A binder at this site on the DUF2470 domain-containing protein from the Bacteroidota/Chlorobiota group faces a mixed helical surface, where carboxylates, histidines and arginines lie beside nonpolar side chains. It has to cover the hydrophobic parts without leaving nearby charges buried and unpaired. All structures and binding outcomes described here were computed, not measured.

Target sequence: MEQRDHVLSEEDAARIIDHMNDEHEDDLLLFAQVYAGAAGATSARMTGIDSEGITLDVTVGNDDSKEIRIEFDTTLHTPEDAHRALVDMALNARG

Starting nanobody, the first parent sequence: QVQLQESGGGSVQAGGSLRLSCVASGSIFRWLAFDWYRQAPGKQRELVAGISPGGRTNYGDFVKGRFTISRDNAKNTVYLQMDSLKPEDTAVYYCAANLPLLDGSGEYYWGHGTQVTVSS

The predicted pose of the binder on its target:
Amino acid sequence: MEQRDHVLSEEDAARIIDHMNDEHEDDLLLFAQVYAGAAGATSARMTGIDSEGITLDVTVGNDDSKEIRIEFDTTLHTPEDAHRALVDMALNARG
Amino acid sequence: QVQLQESGGGSVQAGGSLRLSCVASGSIFRWLAFDWYRQAPGKQRELVAGISPGGRTNYGDFVKGRFTISRDNAKNTVYLQMDSLKPEDTAVYYCAANLPLLDGSGEYYWGHGTQVTVSS
């Protein structure tokens, strides 16, 4: 089957998603608040990543989650670029 | 580019305690997983403890609850609290770090080591 994103395989995307959800929950919440304007968000989980950006499920309190999309500043060219983009986003949001 | 500096080693009597510290340079501390390894003369280097970016820990079988690894993101520091020390714990202890998001292709960083000596 043809992949939709030739930069990130389904396996690479799944690994990145799992790592972010397991190890970086506080960064994901910050991304929703800073980049998507979800100032009232209380939790966020990554549900997708591709060469253009990430997709988060974002929750306010006990409400149903809302899907949001955050685009990278530039299109990724390698799987290693995803690491750099995520780290840079976190540094910028915290700084 | 991450540089690691261990401290806190020294000499202690059996049954005593030491706390090792590992300070990491740079801005990516929160993305690093850390391990403590040790190596005694004539022996292979062995894993003592590891800690993930989110704080999940693992330990070598020989630790048996005597050591505790922890991290402080505000101080860019990883600790190894060593209690109930035995002469068999005598070794050089090394801090090591890697970027788990890079799936094993990434940079692996090593400190210079700090000597721990436990006398009976």
């Amino acid at each position: 089957m043809e992949q939709r994103d030739h930069v990130l395989s389904e396996e690479d995307a799944a690994r990145i998603i799992d790592h972010m959800n397991d190890e970086h929950e506080d960064d994901l919440l910050l991304f929703a608040q800073v980049y998507a304007g979800a100032a009232g968000a209380t939790s966020a989980r990554m549900t997708g990543i591709d060469s253009e950006g990430i997709t988060l499920d974002v929750t306010v309190g006990n409400d149903d989650s809302k899907e949001i999309r955050i685009e990278f500043d530039t299109t990724l060219h390698t799987p290693e670029d995803a690491h750099r983009a995520l780290v840079d986003m976190a540094l910028n949001a915290r700084g | 580019q991450v540089q690691l500096q261990e401290s806190g080693g020294g000499s202690v009597q059996a049954g005593g305690s030491l706390r090792l510290s590992c300070v990491a340079s740079g801005s990516i501390f929160r993305w690093l997983a850390f391990d403590w390894y040790r190596q005694a003369p004539g022996k292979q280097r062995e894993l003592v403890a590891g800690i993930s970016p989110g704080g999940r820990t693992n330990y070598g079988d020989f630790v048996k609850g005597r050591f505790t690894i922890s991290r402080d993101n505000a101080k860019n520091t990883v600790y190894l609290q060593m209690d109930s020390l035995k002469p068999e714990d005598t070794a050089v202890y090394y801090c090591a770090a890697n970027l788990p998001l890079l799936d094993g292709s990434g940079e692996y960083y090593w400190g210079h080591g700090t000597q721990v000596t436990v006398s009976s």

Numbering is sequential along each chain and follows no antibody scheme. Mutations always refer to the nanobody.

## Design 1

R56K with P100T scored far below the parent sequence. In CDR2, R56 had paired with target E23 and hydrogen-bonded to the backbone of D22, while P100 in CDR3 had rested on target H19. Lysine keeps the charge without arginine's broad bonding head, and threonine lacks proline's rigidity, but no reliable complex emerged to show which mattered.

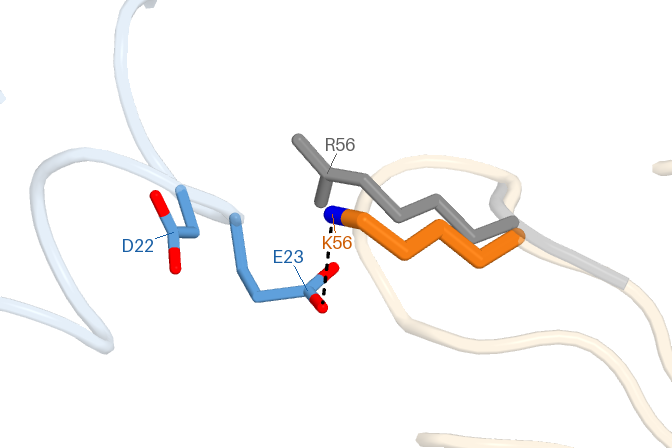
R56K near target D22 and E23, with the old side chain gray, the new one orange and target residues blue. The close-ups each come from a single predicted structure, whose polar contacts are dashed; the text counts only contacts that most of the models share.

## Design 2

S27R, R30F and D103G brought a large predicted loss. In CDR1, R27 kept serine's contact with target L91, while F30 exchanged a salt bridge to target D27 for packing on H24. G103 gave up the salt bridge to target R15. The damage could not be assigned to any one mutation.

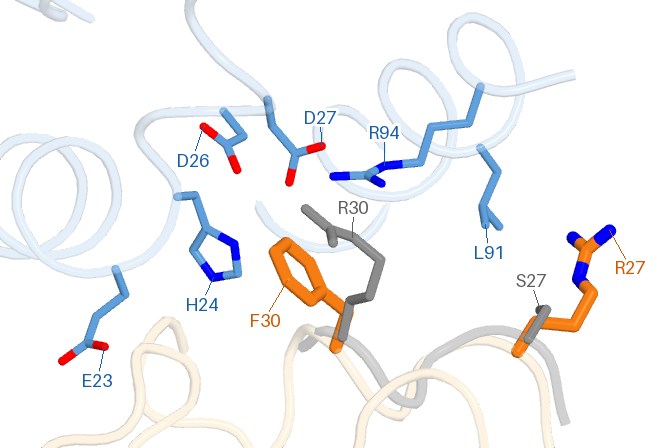
R30F and S27R with target E23, H24, D26, D27, L91 and R94.

## Design 3

The combination of S27N, P100S and L102S ranked worse than the parent sequence. N27 still met target L91, but the new serines only grazed target H19 and H83, where proline and leucine had packed. Nanobody L99 also left H83. Thinner nonpolar cover over these histidines probably outweighed new packing between nanobody R30 and target R94.

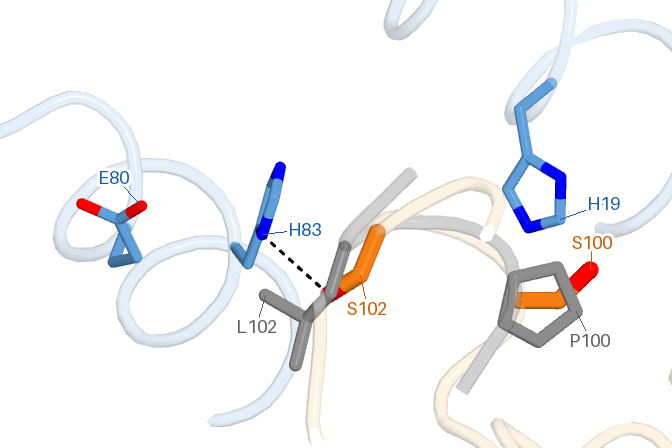
L102S and P100S with target H19, E80 and H83.

## Design 4

W31T and L102T made binding far less likely, by the model, and left its geometry uncertain. W31 in CDR1 had spanned target M20, H24, L86 and V87, and L102 had lain against target H83. Threonine is much too small to replace an indole ring, a plausible cause, although both positions changed together.

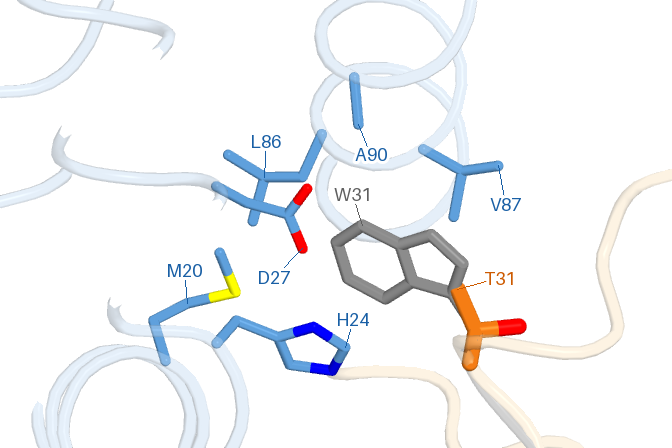
W31T, laid onto the parent's pose, with target M20, H24, D27, L86, V87 and A90.

## Design 5

S27H, G54N and R56P were predicted to destabilize the complex severely, and no dependable pose was found. S27 had touched target L91, and the G54 backbone had bonded to target E23. Proline cannot reproduce the R56 salt bridge to that same glutamate and may also have distorted CDR2.

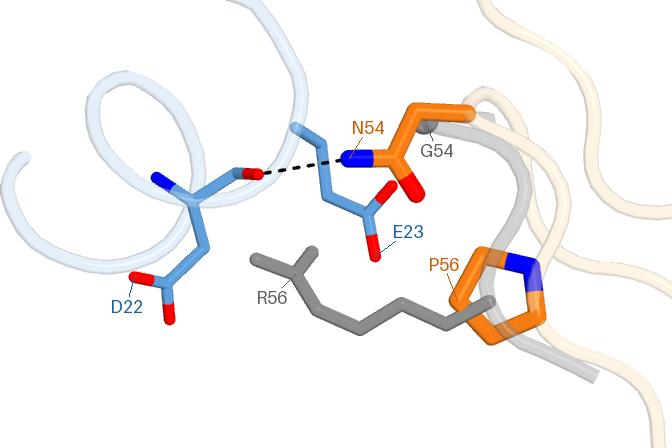
G54N and R56P beside target D22 and E23.

## Design 6

With P53N, G54K and L101Q, the nanobody ranked far worse and could not be placed reliably. P53 and G54 had both contacted target E23. L101 had packed among target I16, H19 and H83, its backbone bonded to R15. A polar amide may suit that partly nonpolar hollow poorly, though the CDR2 mutations could also have been responsible.

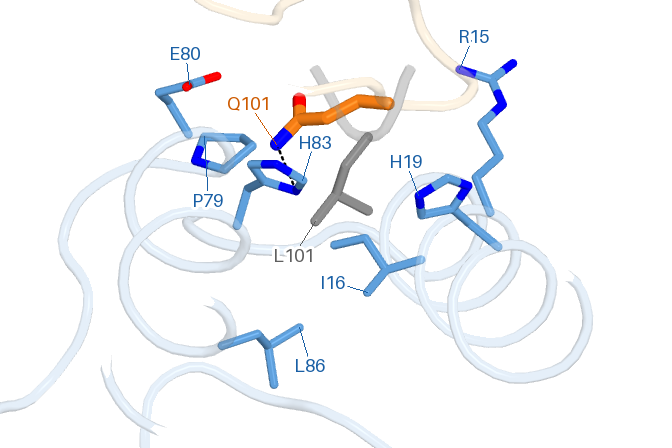
L101Q with target R15, I16, H19, P79, E80, H83 and L86.

## Design 7

G54A with D103G scored above the parent sequence and replaced it. A54 retained the backbone hydrogen bond to target E23 and added packing against it, while G103 lost the salt bridge to target R15. Nanobody I28 gained contact with target V87 and W31 with H83, and L102 shifted from H83 toward P79. The added methyl group and a more flexible CDR3 may each have improved the fit.

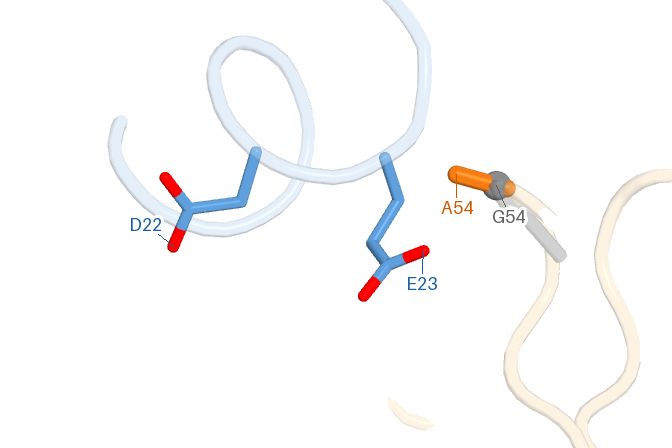
G54A beside target D22 and E23.

## Design 8

L101R, L102P and G103Q produced a large predicted loss against the new parent sequence, with no credible docking. The leucines had covered target I16, H19, H83, P79 and E80, whereas G103 hardly reached R15. Arginine at 101 would bring positive charge near target R15, and proline could have reshaped the loop.

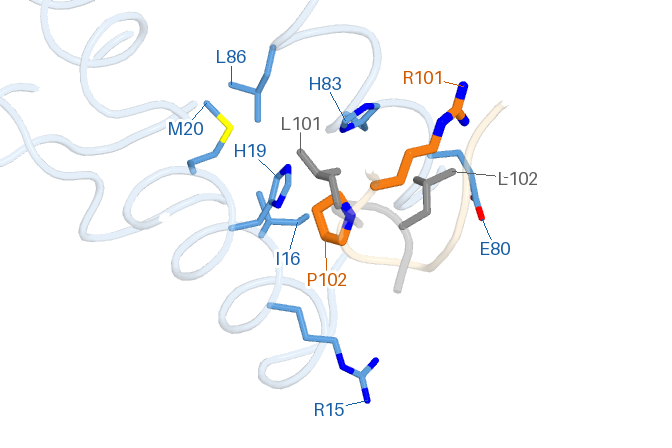
L102P and L101R with target R15, I16, H19, M20, E80, H83 and L86.

## Design 9

The CDR3 mutations L99Y, G104S and G106D scored far below the parent sequence. Y99 packed on target H83 as leucine had, and positions 104 and 106 made no lasting target contact before or after. The contacts did not explain the drop; the loop may have needed its glycines.

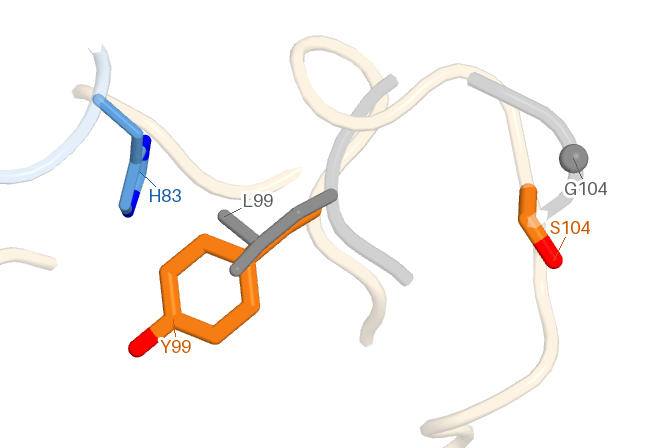
L99Y and G104S with target H83.

## Design 10

S52D with G103M was far less likely to bind, by the model, and gave no trustworthy pose. The S52 hydroxyl in CDR2 had hydrogen-bonded to target E23, so aspartate would set one carboxylate against another. Methionine also added bulk where glycine had merely brushed target R15.

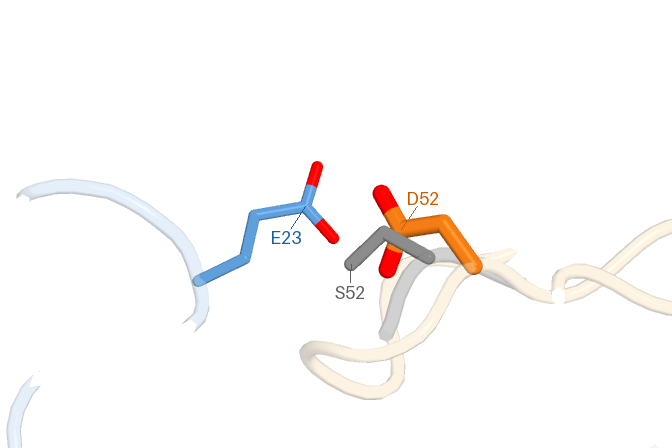
S52D beside target E23.

## Design 11

I28A and R30G ranked about level with the parent sequence, which was retained. A28 still packed on target V87. G30 lost the salt bridges to target D26 and D27 and only skimmed H24, but it also removed a positive charge from beside target R94. Those effects may have offset each other.

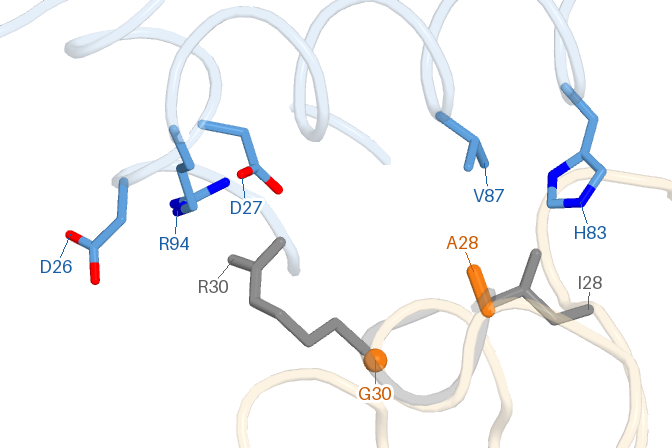
R30G and I28A with target D26, D27, H83, V87 and R94.

## Design 12

S52K with P53N was predicted to destabilize the complex. K52 lay against target E23 without forming a salt bridge, and serine's hydrogen bond was gone. N53 kept proline's packing on E23, added a backbone bond to it and reached target H24. These additions apparently did not make up for the lost hydroxyl or proline's rigidity.

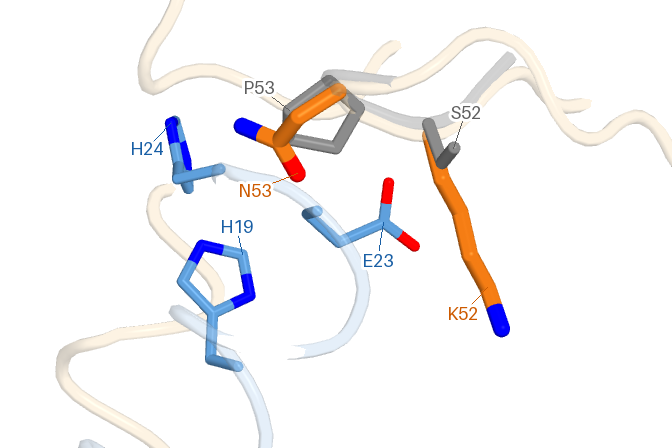
P53N and S52K with target H19, E23 and H24.

## Design 13

R30Y, A54R and R56E ranked far worse, and the binding mode was unresolved. R30 had paired with target D26 and D27, and A54 had fitted closely against target E23. The charge reversal at 56 probably turned attraction to E23 into repulsion, while arginine at 54 may have crowded the site.

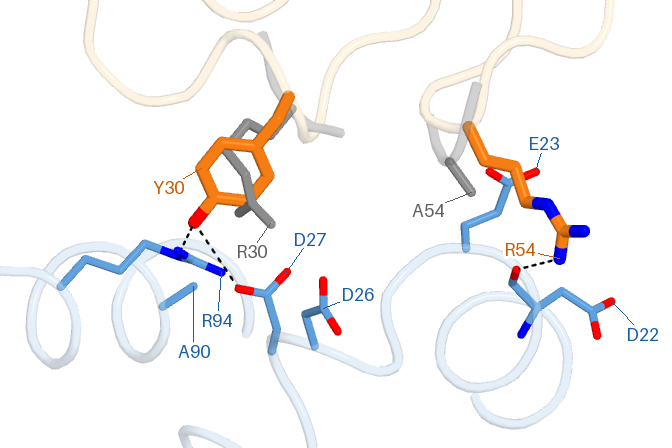
R30Y and A54R with target D22, E23, D26, D27, A90 and R94.

## Design 14

For I28W, R30S and P100T, the predicted loss was large and no convincing complex formed. The original residues had contacted target V87, the D26/D27 pair and H19, respectively. Since design 11 had tolerated losing R30, the bulk of W28 or the loss of P100 seemed likelier causes.

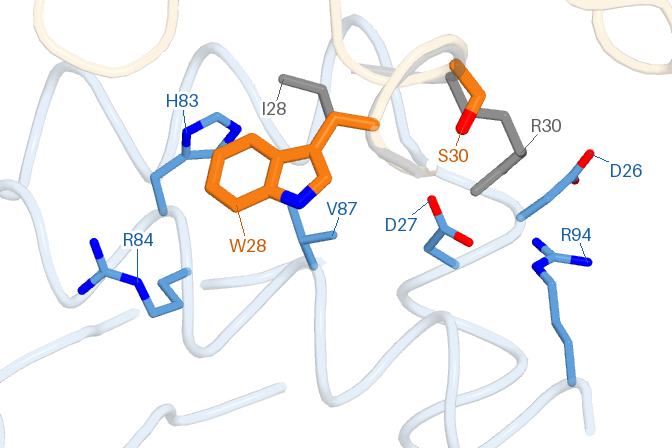
I28W and R30S with target D26, D27, H83, R84, V87 and R94.

## Design 15

S27T, R30N and P53V scored below the parent sequence. T27 lost serine's faint contact with target L91, N30 lost the salt bridges to target D26 and D27, and nanobody I28 left target V87. V53 packed on target H19, E23 and H24 and bonded to E23 through its backbone, but this apparently could not offset a looser CDR1.

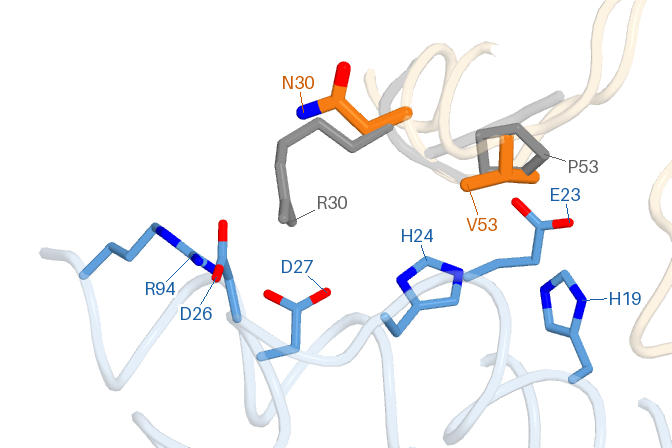
P53V and R30N with target H19, E23, H24, D26, D27 and R94.

## Design 16

R56K with L101N was predicted to destabilize the complex greatly. K56 kept the salt bridge to target E23 but lost the bond to the D22 backbone. N101 touched only target H19, giving up leucine's packing on I16 and H83 and the backbone bond to R15. Nanobody I28, W31 and L102 also shifted their contacts. Keeping the charge at 56 was not enough, perhaps because asparagine filled leucine's hollow poorly.

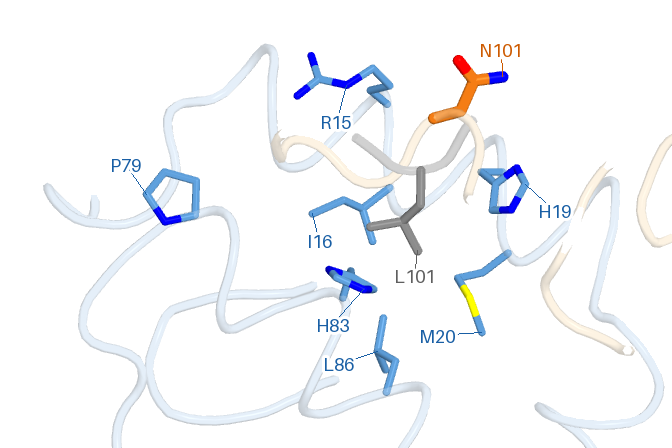
L101N with target R15, I16, H19, M20, P79, H83 and L86.

## Design 17

I28R and G103D ranked far worse, with no well-defined pose. I28 had packed on target V87, a nonpolar partner ill suited to a long, charged side chain. Aspartate restored the starting residue at 103, near target R15, which made R28 the stronger suspect.

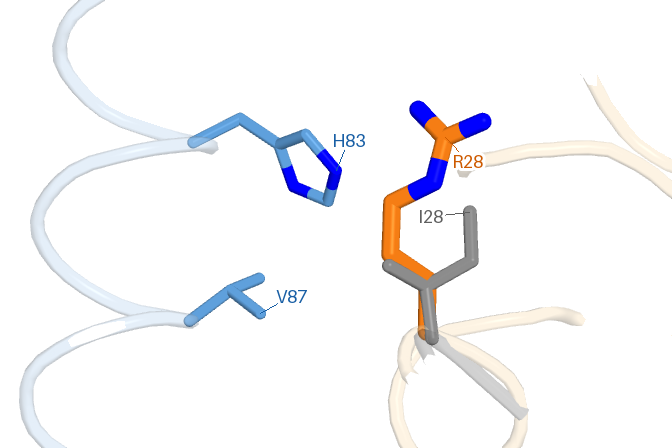
I28R, laid onto the parent's pose, with target H83 and V87.

## Design 18

I28T, L99F and S105G gave a predicted gain and were carried forward in the parent sequence. T28 touched target V87 more lightly than isoleucine had, F99 kept the packing on target H83, and position 105 still had no steady target contact. Nanobody L102 regained H83. An aromatic ring against histidine and a more pliable CDR3 were both plausible contributors, but neither was isolated.

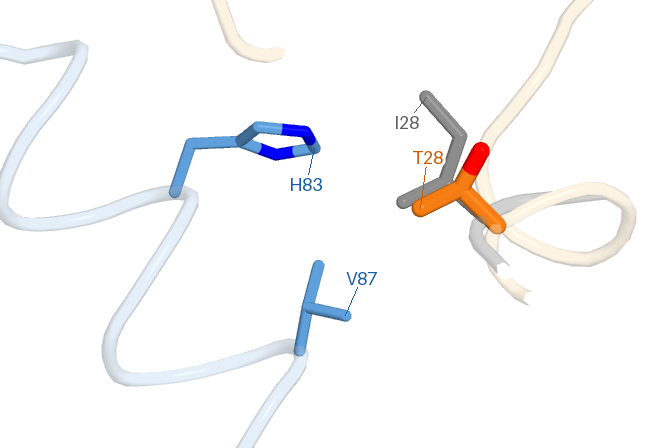
I28T with target H83 and V87.

## Design 19

R30D with G103D scored below the parent sequence. D30 lost the salt bridges to target D26 and D27, and their shared negative charge may have repelled it. D103 scarcely reached target R15, so the original salt bridge did not return. Nanobody S27 also lost contact with target L91.

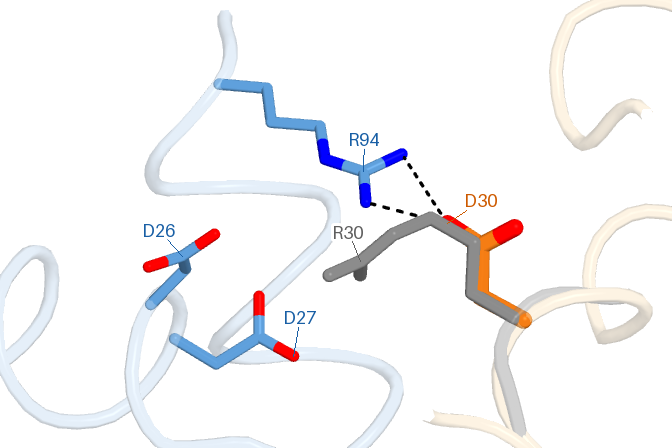
R30D with target D26, D27 and R94.

## The best design and what the target wants

Design 18 was the best overall. It carried I28T, G54A, L99F, D103G and S105G, ranked far better than the starting nanobody and had a confidently predicted interface.

Final sequence: QVQLQESGGGSVQAGGSLRLSCVASGSTFRWLAFDWYRQAPGKQRELVAGISPAGRTNYGDFVKGRFTISRDNAKNTVYLQMDSLKPEDTAVYYCAANFPLLGGGGEYYWGHGTQVTVSS

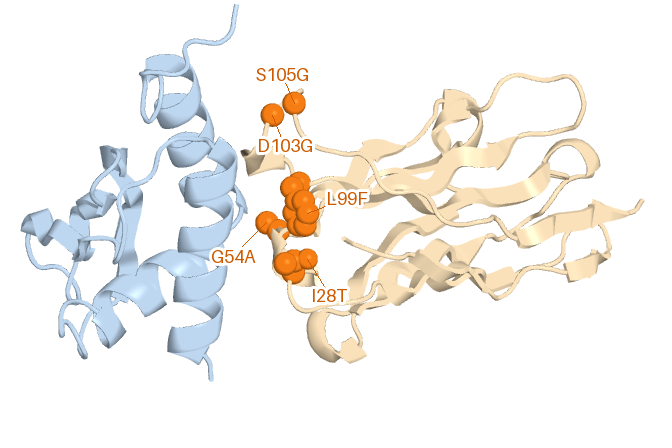
The final complex, with the target pale blue, the nanobody pale orange and side chains that differ from the start as orange spheres.

The predictions favored nonpolar cover over the target's hydrophobic residues and histidines. Nanobody W31 supplied a large ring across target M20, H24, H83, L86 and V87, and L101 fitted among target I16, H19 and H83. F99, P100 and L102 extended that cover over H83, H19, P79 and E80. Around target E23, the preferred nanobody residues were a hydroxyl donor at 52, proline at 53, a small alanine at 54 and arginine at 56, which also reached the D22 backbone.

The edges appeared more forgiving. Position 28 accepted small or moderate uncharged side chains, and the salt bridges from R30 and D103 were dispensable in some combinations. Because mutations always came in groups, these preferences remain inferences. The predictions argued against acidic residues facing target E23, D26 or D27, polar replacements at nanobody 31 and 100 to 102, bulky residues at 28 and 54, and replacing the CDR3 glycines.